The target is a CENP-V/GFA domain-containing protein from Deinococcus.

Target sequence: MNTPMIHWQGERMADWKPGLIRQEDGGTGHHYVCPCGCNRVYFAPHAVVSGSVETGDLTLTPSLFHNAPGCCGWHGWLRDGVFESVETAWHTRTW

Starting minibinder sequence: MVKLIGADGNSFVFERGDLEYALQMPDGPSPDEIRRDAKAAAKFFDDPADRRAVESFVDEYLSR

Predicted complex (target, then binder):
């Protein structure tokens, strides 16, 4: 599943959409709304490979994996402005 | 007020009212990296008490 990034420009929780993302002010890392649609907000300190939120082509490394207790389990990459899910991580767990 | 509702070695999940919020780091962060990233993550919250709570829950987790 691919979810395009959306520049987060002050949207309130009632208007959050999967893939909203902004750079954390004054530091490294990003806040984003989970691309799976669970509406959880994440902070991830993942390194920028290329691009930016403003240009819409951000690439981060390493992968993003929402596997903390109670989380949805979405696993994927942000590449060239698209949250790209990896099905393999889900298929390898037997839970 | 912000509550910690889940944690493992590289992620922390918080709740505040209807909001669910998570700090998600790459695998294997050092304690210093965790504290740094928790401080950055806490800036999501406007209320200084909530920001302090995020950092305190992370510190408490690291000391166990």
């Amino acid at each position: 599943m691919n979810t395009p990034m959306i520049h987060w420009q002050g949207e309130r929780m009632a208007d959050w959409k999967p893939g909203l993302i902004r750079q954390e002010d004054g530091g490294t890392g990003h806040h984003y709304v989970c691309p799976c649609g669970c509406n959880r907000v994440y902070f991830a300190p993942h390194a920028v490979v290329s691009g930016s939120v403003e240009t819409g082509d951000l690439t981060l490394t390493p992968s993003l994996f929402h596997n903390a207790p109670g989380c949805c389990g979405w696993h994927g990459w942000l590449r060239d402005g698209v949250f790209e899910s990896v099905e393999t991580a889900w298929h390898t767990r037997t839970w | 007020m912000v509550k910690l509702i889940g944690a493992d070695g590289n992620s922390f999940v918080f709740e505040r009212g209807d909001l669910e919020y998570a700090l998600q780091m790459p695998d294997g962060p050092s304690p210093d990296e965790i504290r740094r990233d928790a401080k950055a993550a806490a800036k999501f919250f406007d209320d200084p008490a909530d920001r302090r709570a995020v950092e305190s829950f992370v510190d408490e987790y690291l000391s166990r």

All structures and binding effects here are computed rather than measured, so they may be mistaken.

Problem: What happens when we mutate the binder's proline 26 to methionine?

Solution: Predicted binding is far weaker, and the starting sequence remains the working design. Pro26 sits in a loop against the target's Pro45, His46 and Pro62. The mutant cannot be placed reliably on the target, so its contacts are unknown. A long, flexible side chain may be a poor substitute for the compact ring.

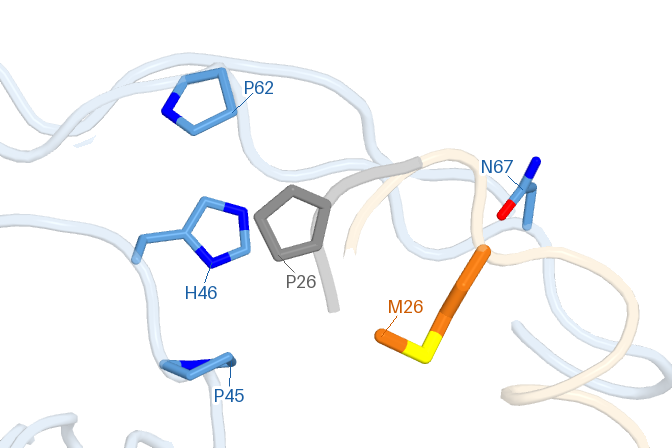
Proline 26 to methionine, overlaid on the earlier pose, with the old side chain gray, the new one orange and target residues Pro45, His46, Pro62 and Asn67 blue. These views use one predicted model apiece and draw its polar contacts as dashes; the description keeps to bonds found in a majority of the models.

Problem: In the binder's third strand, what does alanine 22 to isoleucine do?

Solution: The mutant ranks higher and becomes the working design. Ala22 forms backbone hydrogen bonds with the target's Val41 and Phe43 and touches its Tyr42. Isoleucine keeps all of this and also reaches the target's Arg40 and Cys71. Its branched side chain suits a strand and probably covers surface that alanine leaves bare.

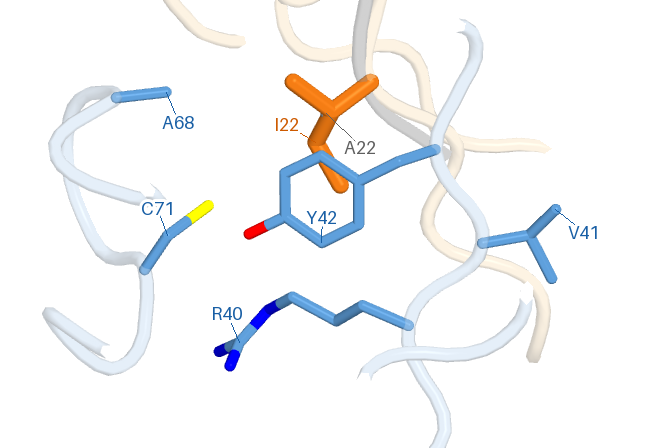
Alanine 22 to isoleucine, beside the target's Arg40, Tyr42 and Cys71.

Problem: How does the design respond to phenylalanine 44 to valine, in its first helix?

Solution: It is predicted to bind far more weakly, so the mutation is set aside. The Phe44 ring lies among the target's Trp8, Trp16, Arg22, His31 and Val41. With valine, no dependable binding arrangement emerges, which suggests that this version of the binder relies on the ring's broad reach.

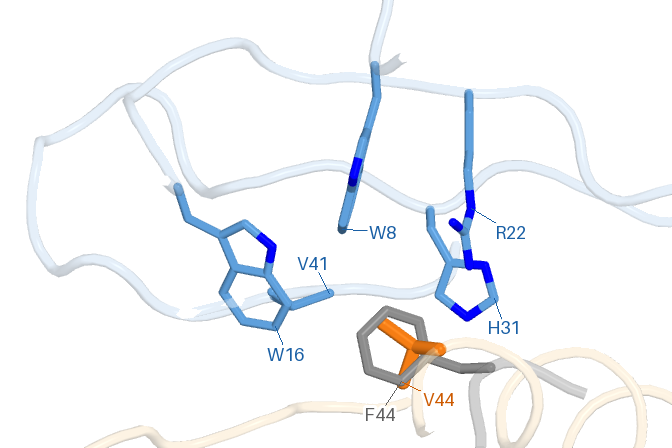
Phenylalanine 44 to valine, with the target's Trp8, Trp16, Arg22, His31 and Val41.

Problem: One position earlier, what comes of lysine 43 to arginine?

Solution: Predicted binding is about the same, and Lys43 stays. Both residues rest against the target's Glu24, form a salt bridge with it and hydrogen-bond to the backbone of its Asp25. Either long, positive side chain seems able to do the job.

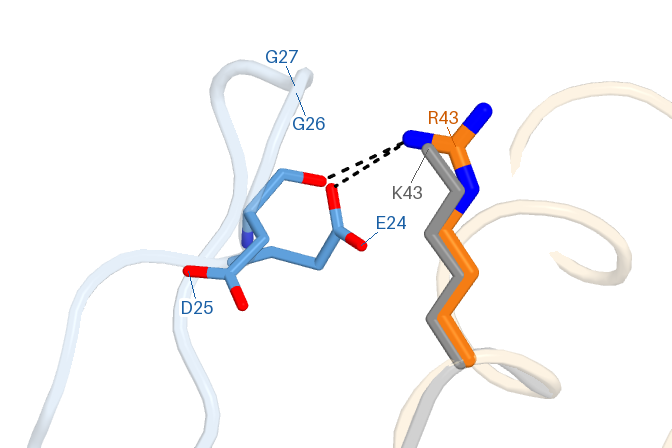
Lysine 43 to arginine, near the target's Glu24 and Asp25.

Problem: This round pairs serine 11 to alanine with tyrosine 21 to leucine. How does the binder fare?

Solution: It is a better predicted binder, and both mutations enter the working design. Position 11, in the second strand, touches the target's Ala68 before and after. In the third strand, Tyr21 hydrogen-bonds to the target's His31 and lies against that residue, Val41 and Phe43, whereas leucine keeps only the Val41 contact.

Meanwhile, the backbone of the binder's Ala41 gains a hydrogen bond to the target's His31. Removing the tyrosine may let the helix settle closer, but the mutations arrive together and neither can take the credit alone.

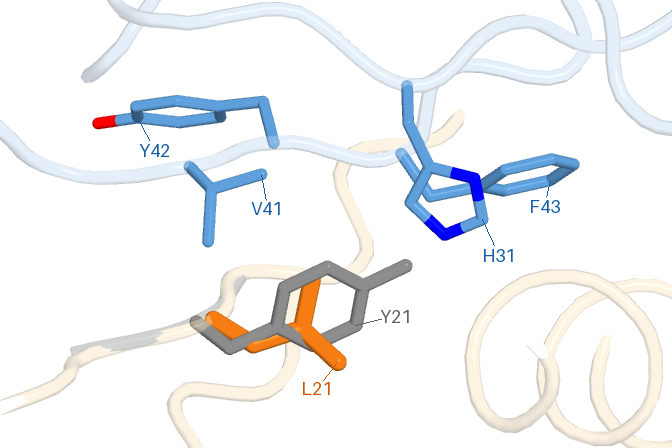
Tyrosine 21 to leucine, with the target's His31, Val41 and Phe43.

Problem: Back in the binder's loop, what about proline 26 to threonine?

Solution: The design ranks about level, and proline is retained. Threonine still meets the target's His46 and Pro62, though it loses Pro45. The ring is apparently not essential in this design when another compact residue takes its place.

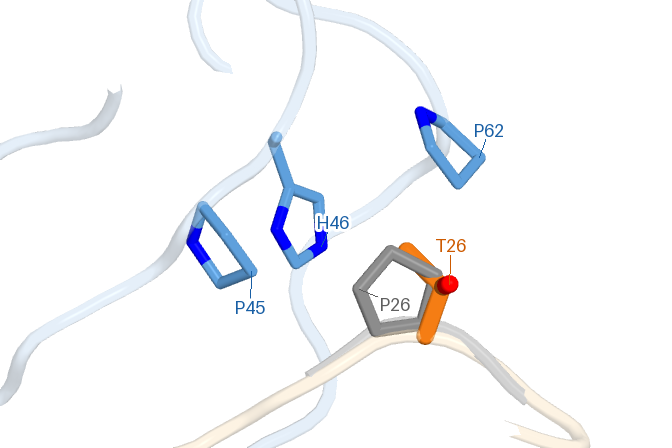
Proline 26 to threonine, facing the target's Pro45, His46 and Pro62.

Problem: With Ala11 and Leu21 in the binder, what is the effect of phenylalanine 44 to valine?

Solution: This time predicted binding is stronger, and Val44 is carried forward. Valine keeps the contacts with the target's His31 and Val41 and gives up Trp8 and Trp16. Along the helix, the binder's Arg36 and Ala40 now reach the target's Thr28, and Ala40 also meets its Glu24, although a couple of other contacts lapse.

A smaller residue plausibly lets the helix lie differently. Only the mutations at 11 and 21 separate this round from the earlier attempt, so the value of a substitution can reverse when other positions change.

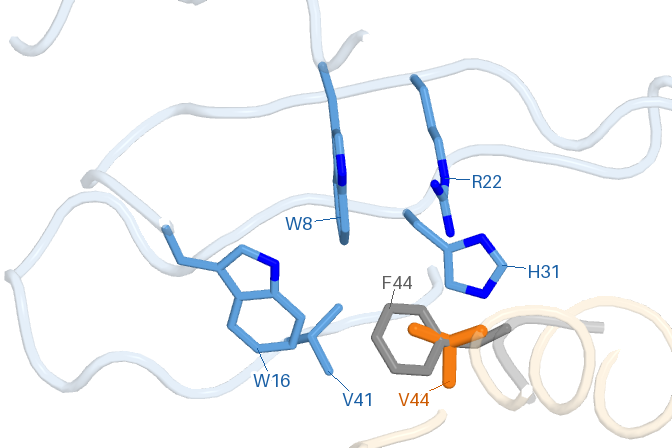
Phenylalanine 44 to valine, shown among the target's Trp8, Trp16, His31 and Val41.

Problem: What follows from changing the binder's isoleucine 22 to threonine?

Solution: The mutation is expected to hurt, so Ile22 stays. Threonine preserves the backbone hydrogen bonds and touches the target's Tyr42 and Cys71, but no longer its Arg40. The binder's Gln24 also comes away from that tyrosine. Both residues branch near the backbone, so isoleucine's advantage probably lies in its extra length and nonpolar surface.

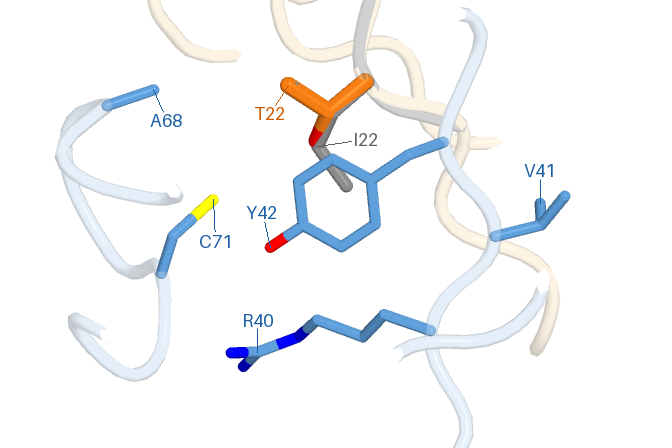
Isoleucine 22 to threonine, next to the target's Arg40, Tyr42 and Cys71.

Problem: Aspartate 37 to asparagine removes a charge from the binder's first helix. What is the result?

Solution: The mutant ranks lower and is dropped. Asp37 touches the target's Pro45, and asparagine adds Phe43. However, the binder's Arg36 and Ala40 lose their contacts with the target loop carrying Glu24 and Thr28. The helix may shift in a way that contacts gained elsewhere do not repay.

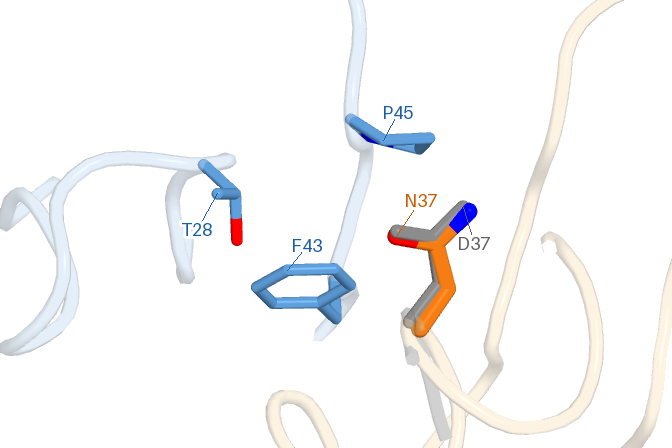
Aspartate 37 to asparagine, with the target's Thr28, Phe43 and Pro45.

Problem: How does aspartate 18 to glycine, in the loop before the binder's third strand, turn out?

Solution: Predicted binding is essentially unchanged, and the working design keeps Asp18. Either residue only grazes the target's Met13, so there seems to be little to gain or lose.

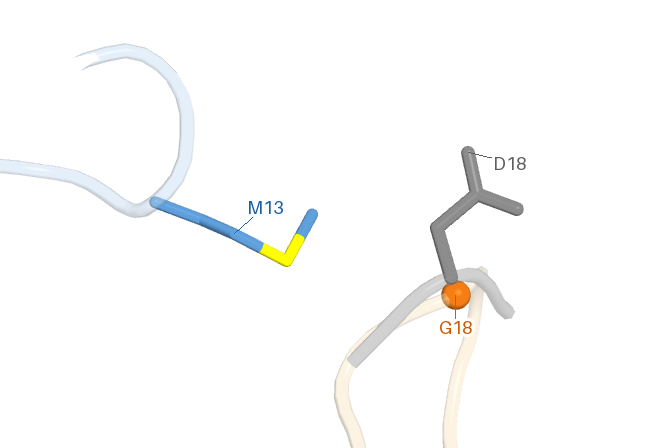
Aspartate 18 to glycine, near the target's Met13.

Problem: What should we expect from glutamate 20 to valine in the binder's third strand?

Solution: The result is a poorer predicted binder, and Glu20 stays. Valine still lies against the target's Arg40 and keeps the backbone hydrogen bond to its Val41, but cannot make glutamate's salt bridge to that arginine. Losing the charge pair is a likely cost, though the binder's Arg36 and Ala40 lose contacts too.

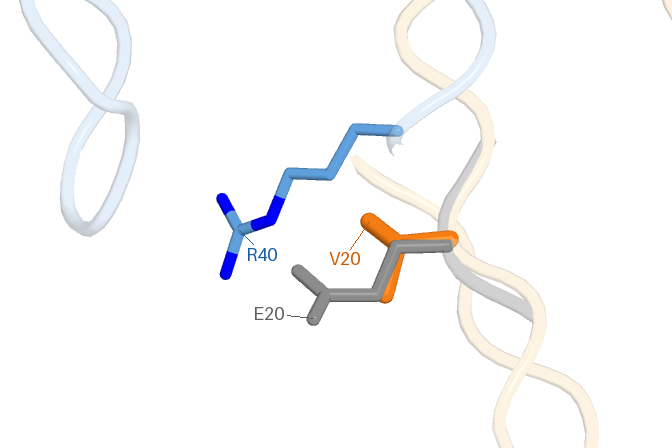
Glutamate 20 to valine, opposite the target's Arg40.

Problem: In the binder's first helix, what does alanine 41 to valine bring?

Solution: The design ranks far lower, so alanine remains. Ala41 sits against the target's Phe43 while its backbone hydrogen-bonds to the target's His31. Valine still touches the ring, but the hydrogen bond goes, along with several neighbouring helix contacts. Its extra bulk may push the helix away, and valine also suits helices less well than alanine does.

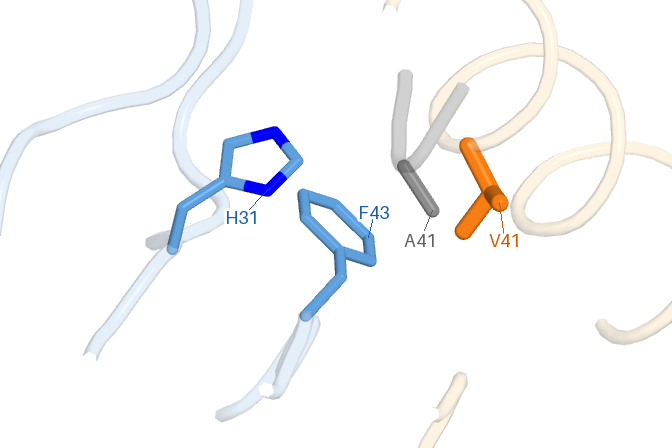
Alanine 41 to valine, with the target's His31 and Phe43.

Problem: And what of its neighbour, when we mutate alanine 40 to methionine?

Solution: The two designs are predicted to bind about equally, and Ala40 is kept. Methionine holds on to the target's Glu24 and Phe43 and exchanges Thr28 for Gly26 and Gly27. The binder's Lys43, however, loses its salt bridge to that glutamate. There appears to be room here, with gains and losses roughly cancelling.

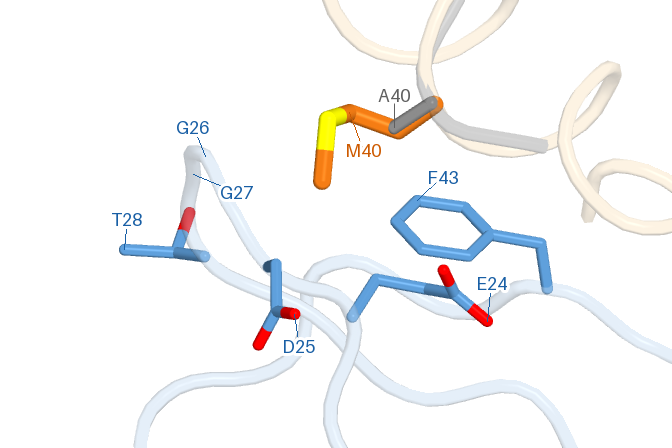
Alanine 40 to methionine, alongside the target's Glu24, Gly26, Gly27, Thr28 and Phe43.

Problem: At the end of the binder's third strand, how does glutamine 24 to histidine fare?

Solution: Predicted binding is weaker, and Gln24 stays. Histidine preserves the hydrogen bonds to the backbones of the target's Phe43 and Phe65 but loses contact with its Tyr42. The flexible glutamine may follow the tyrosine's surface better than a rigid ring can.

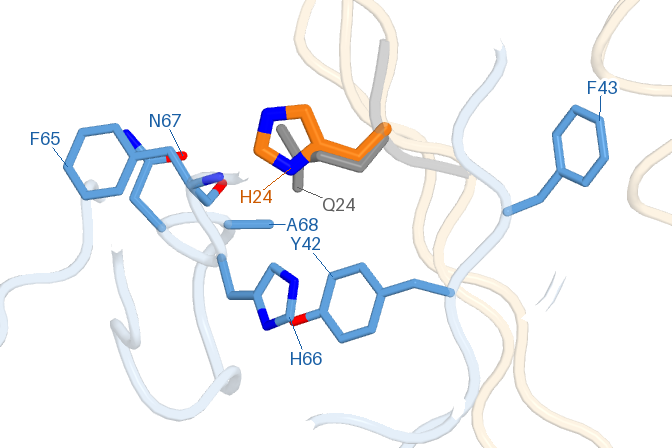
Glutamine 24 to histidine, among the target's Tyr42, Phe43 and Phe65.

Problem: This round combines isoleucine 22 to valine with proline 26 to lysine. Where does that leave the binder?

Solution: It is predicted to bind more weakly, and neither mutation is kept. Val22, like threonine before it, falls short of the target's Arg40. Lys26 finds no lasting partner in place of proline's contacts, and the binder's Gln24 loses its hydrogen bond to the target's Phe65. Either mutation, or both, could be responsible.

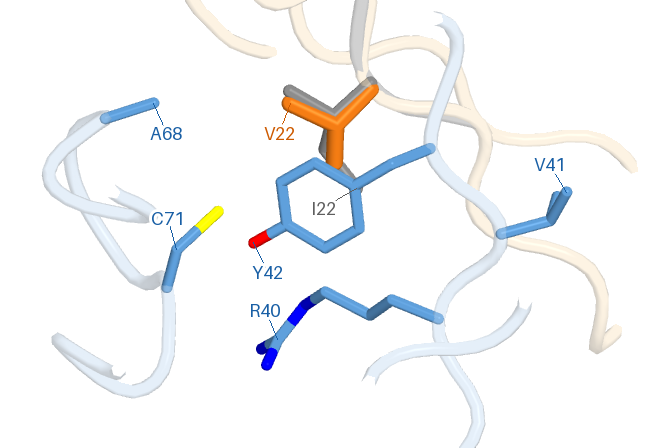
Isoleucine 22 to valine, with the target's Arg40, Tyr42 and Cys71.

Problem: What happens to the binder when leucine 19 to lysine accompanies alanine 41 to valine?

Solution: The pair is expected to hurt badly, and the working design is unchanged. Leu19, in the third strand, nestles against the target's Met13, Trp16 and Val41, a nonpolar patch unlikely to welcome a charge. The mutant's placement is too uncertain to show contacts. Since valine at binder position 41 already ranks far lower by itself, we cannot tell what the lysine contributes.

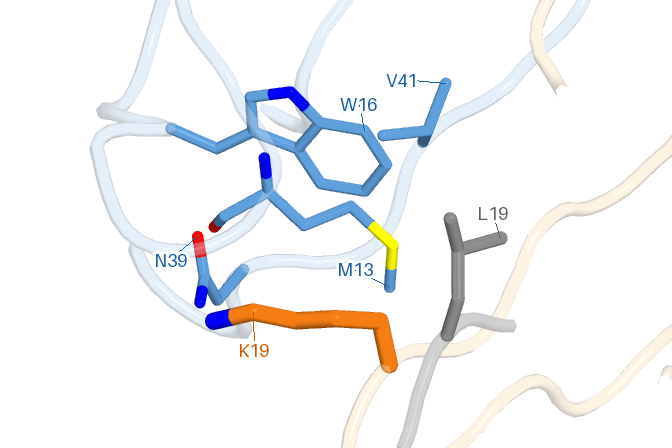
Leucine 19 to lysine, near the target's Met13, Trp16 and Val41.

Problem: How does an aromatic ring suit the binder's third strand, with isoleucine 22 to phenylalanine?

Solution: This is a much poorer predicted binder, so Ile22 stays. Phenylalanine keeps isoleucine's contacts and adds the target's Gly70. Yet the binder's Glu20 stops packing against the target's Arg40 and loses its backbone hydrogen bond to the target's Val41. The ring may be prying one end of the paired strands apart.

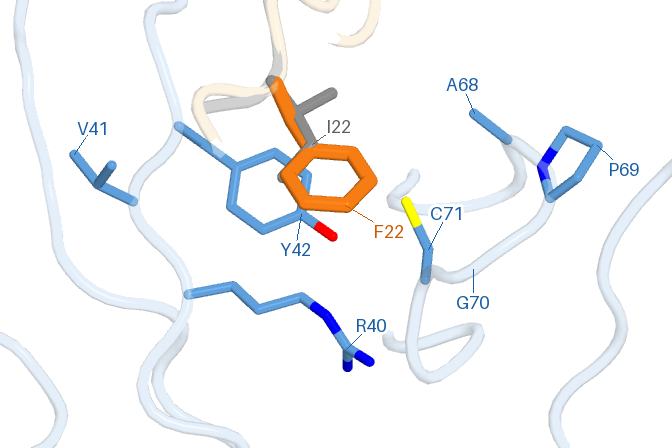
Isoleucine 22 to phenylalanine, beside the target's Arg40, Tyr42, Gly70 and Cys71.

The best design overall carries serine 11 to alanine, tyrosine 21 to leucine, alanine 22 to isoleucine and phenylalanine 44 to valine. It ranks far higher than the start, and its interface is predicted with confidence.

Final sequence: MVKLIGADGNAFVFERGDLELILQMPDGPSPDEIRRDAKAAAKVFDDPADRRAVESFVDEYLSR

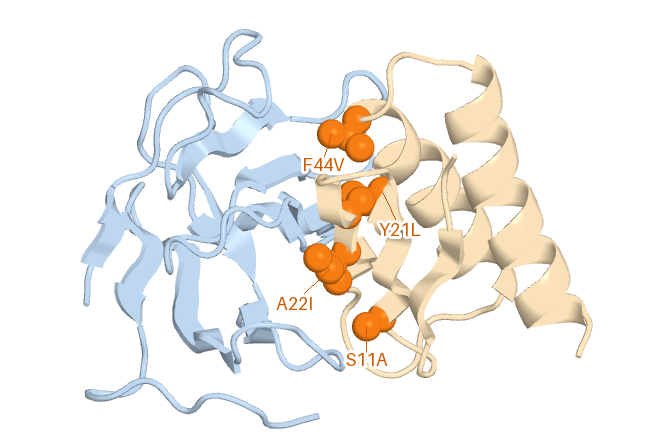
The whole final complex, with the target pale blue, the binder pale orange and the side chains that differ from the start as orange spheres.

What, then, does this target want from a binder? The predictions favor a strand whose positions 20, 22 and 24 pair with the backbone of the target's Val41 and Phe43. Along it, they prefer a negative Glu20 for the target's Arg40 and a flexible Gln24 for its Tyr42. Position 22 does best with a medium-sized nonpolar side chain: isoleucine reaches that arginine, alanine and threonine fall short, and phenylalanine appears too bulky. At either end, the binder's Leu19 covers a nonpolar patch, and position 26 suits a compact proline or threonine, while designs with long residues there rank lower.

On the binder's helix, the predictions favor a small alanine at 41, where valine is to be avoided, and aspartate over asparagine at 37. Position 43 accepts either lysine or arginine opposite the target's Glu24, and position 40 tolerates a longer side chain. Valine is preferred at 44, but only once Ala11 and Leu21 are present, so the predictions favor choosing the binder's strand and helix residues together.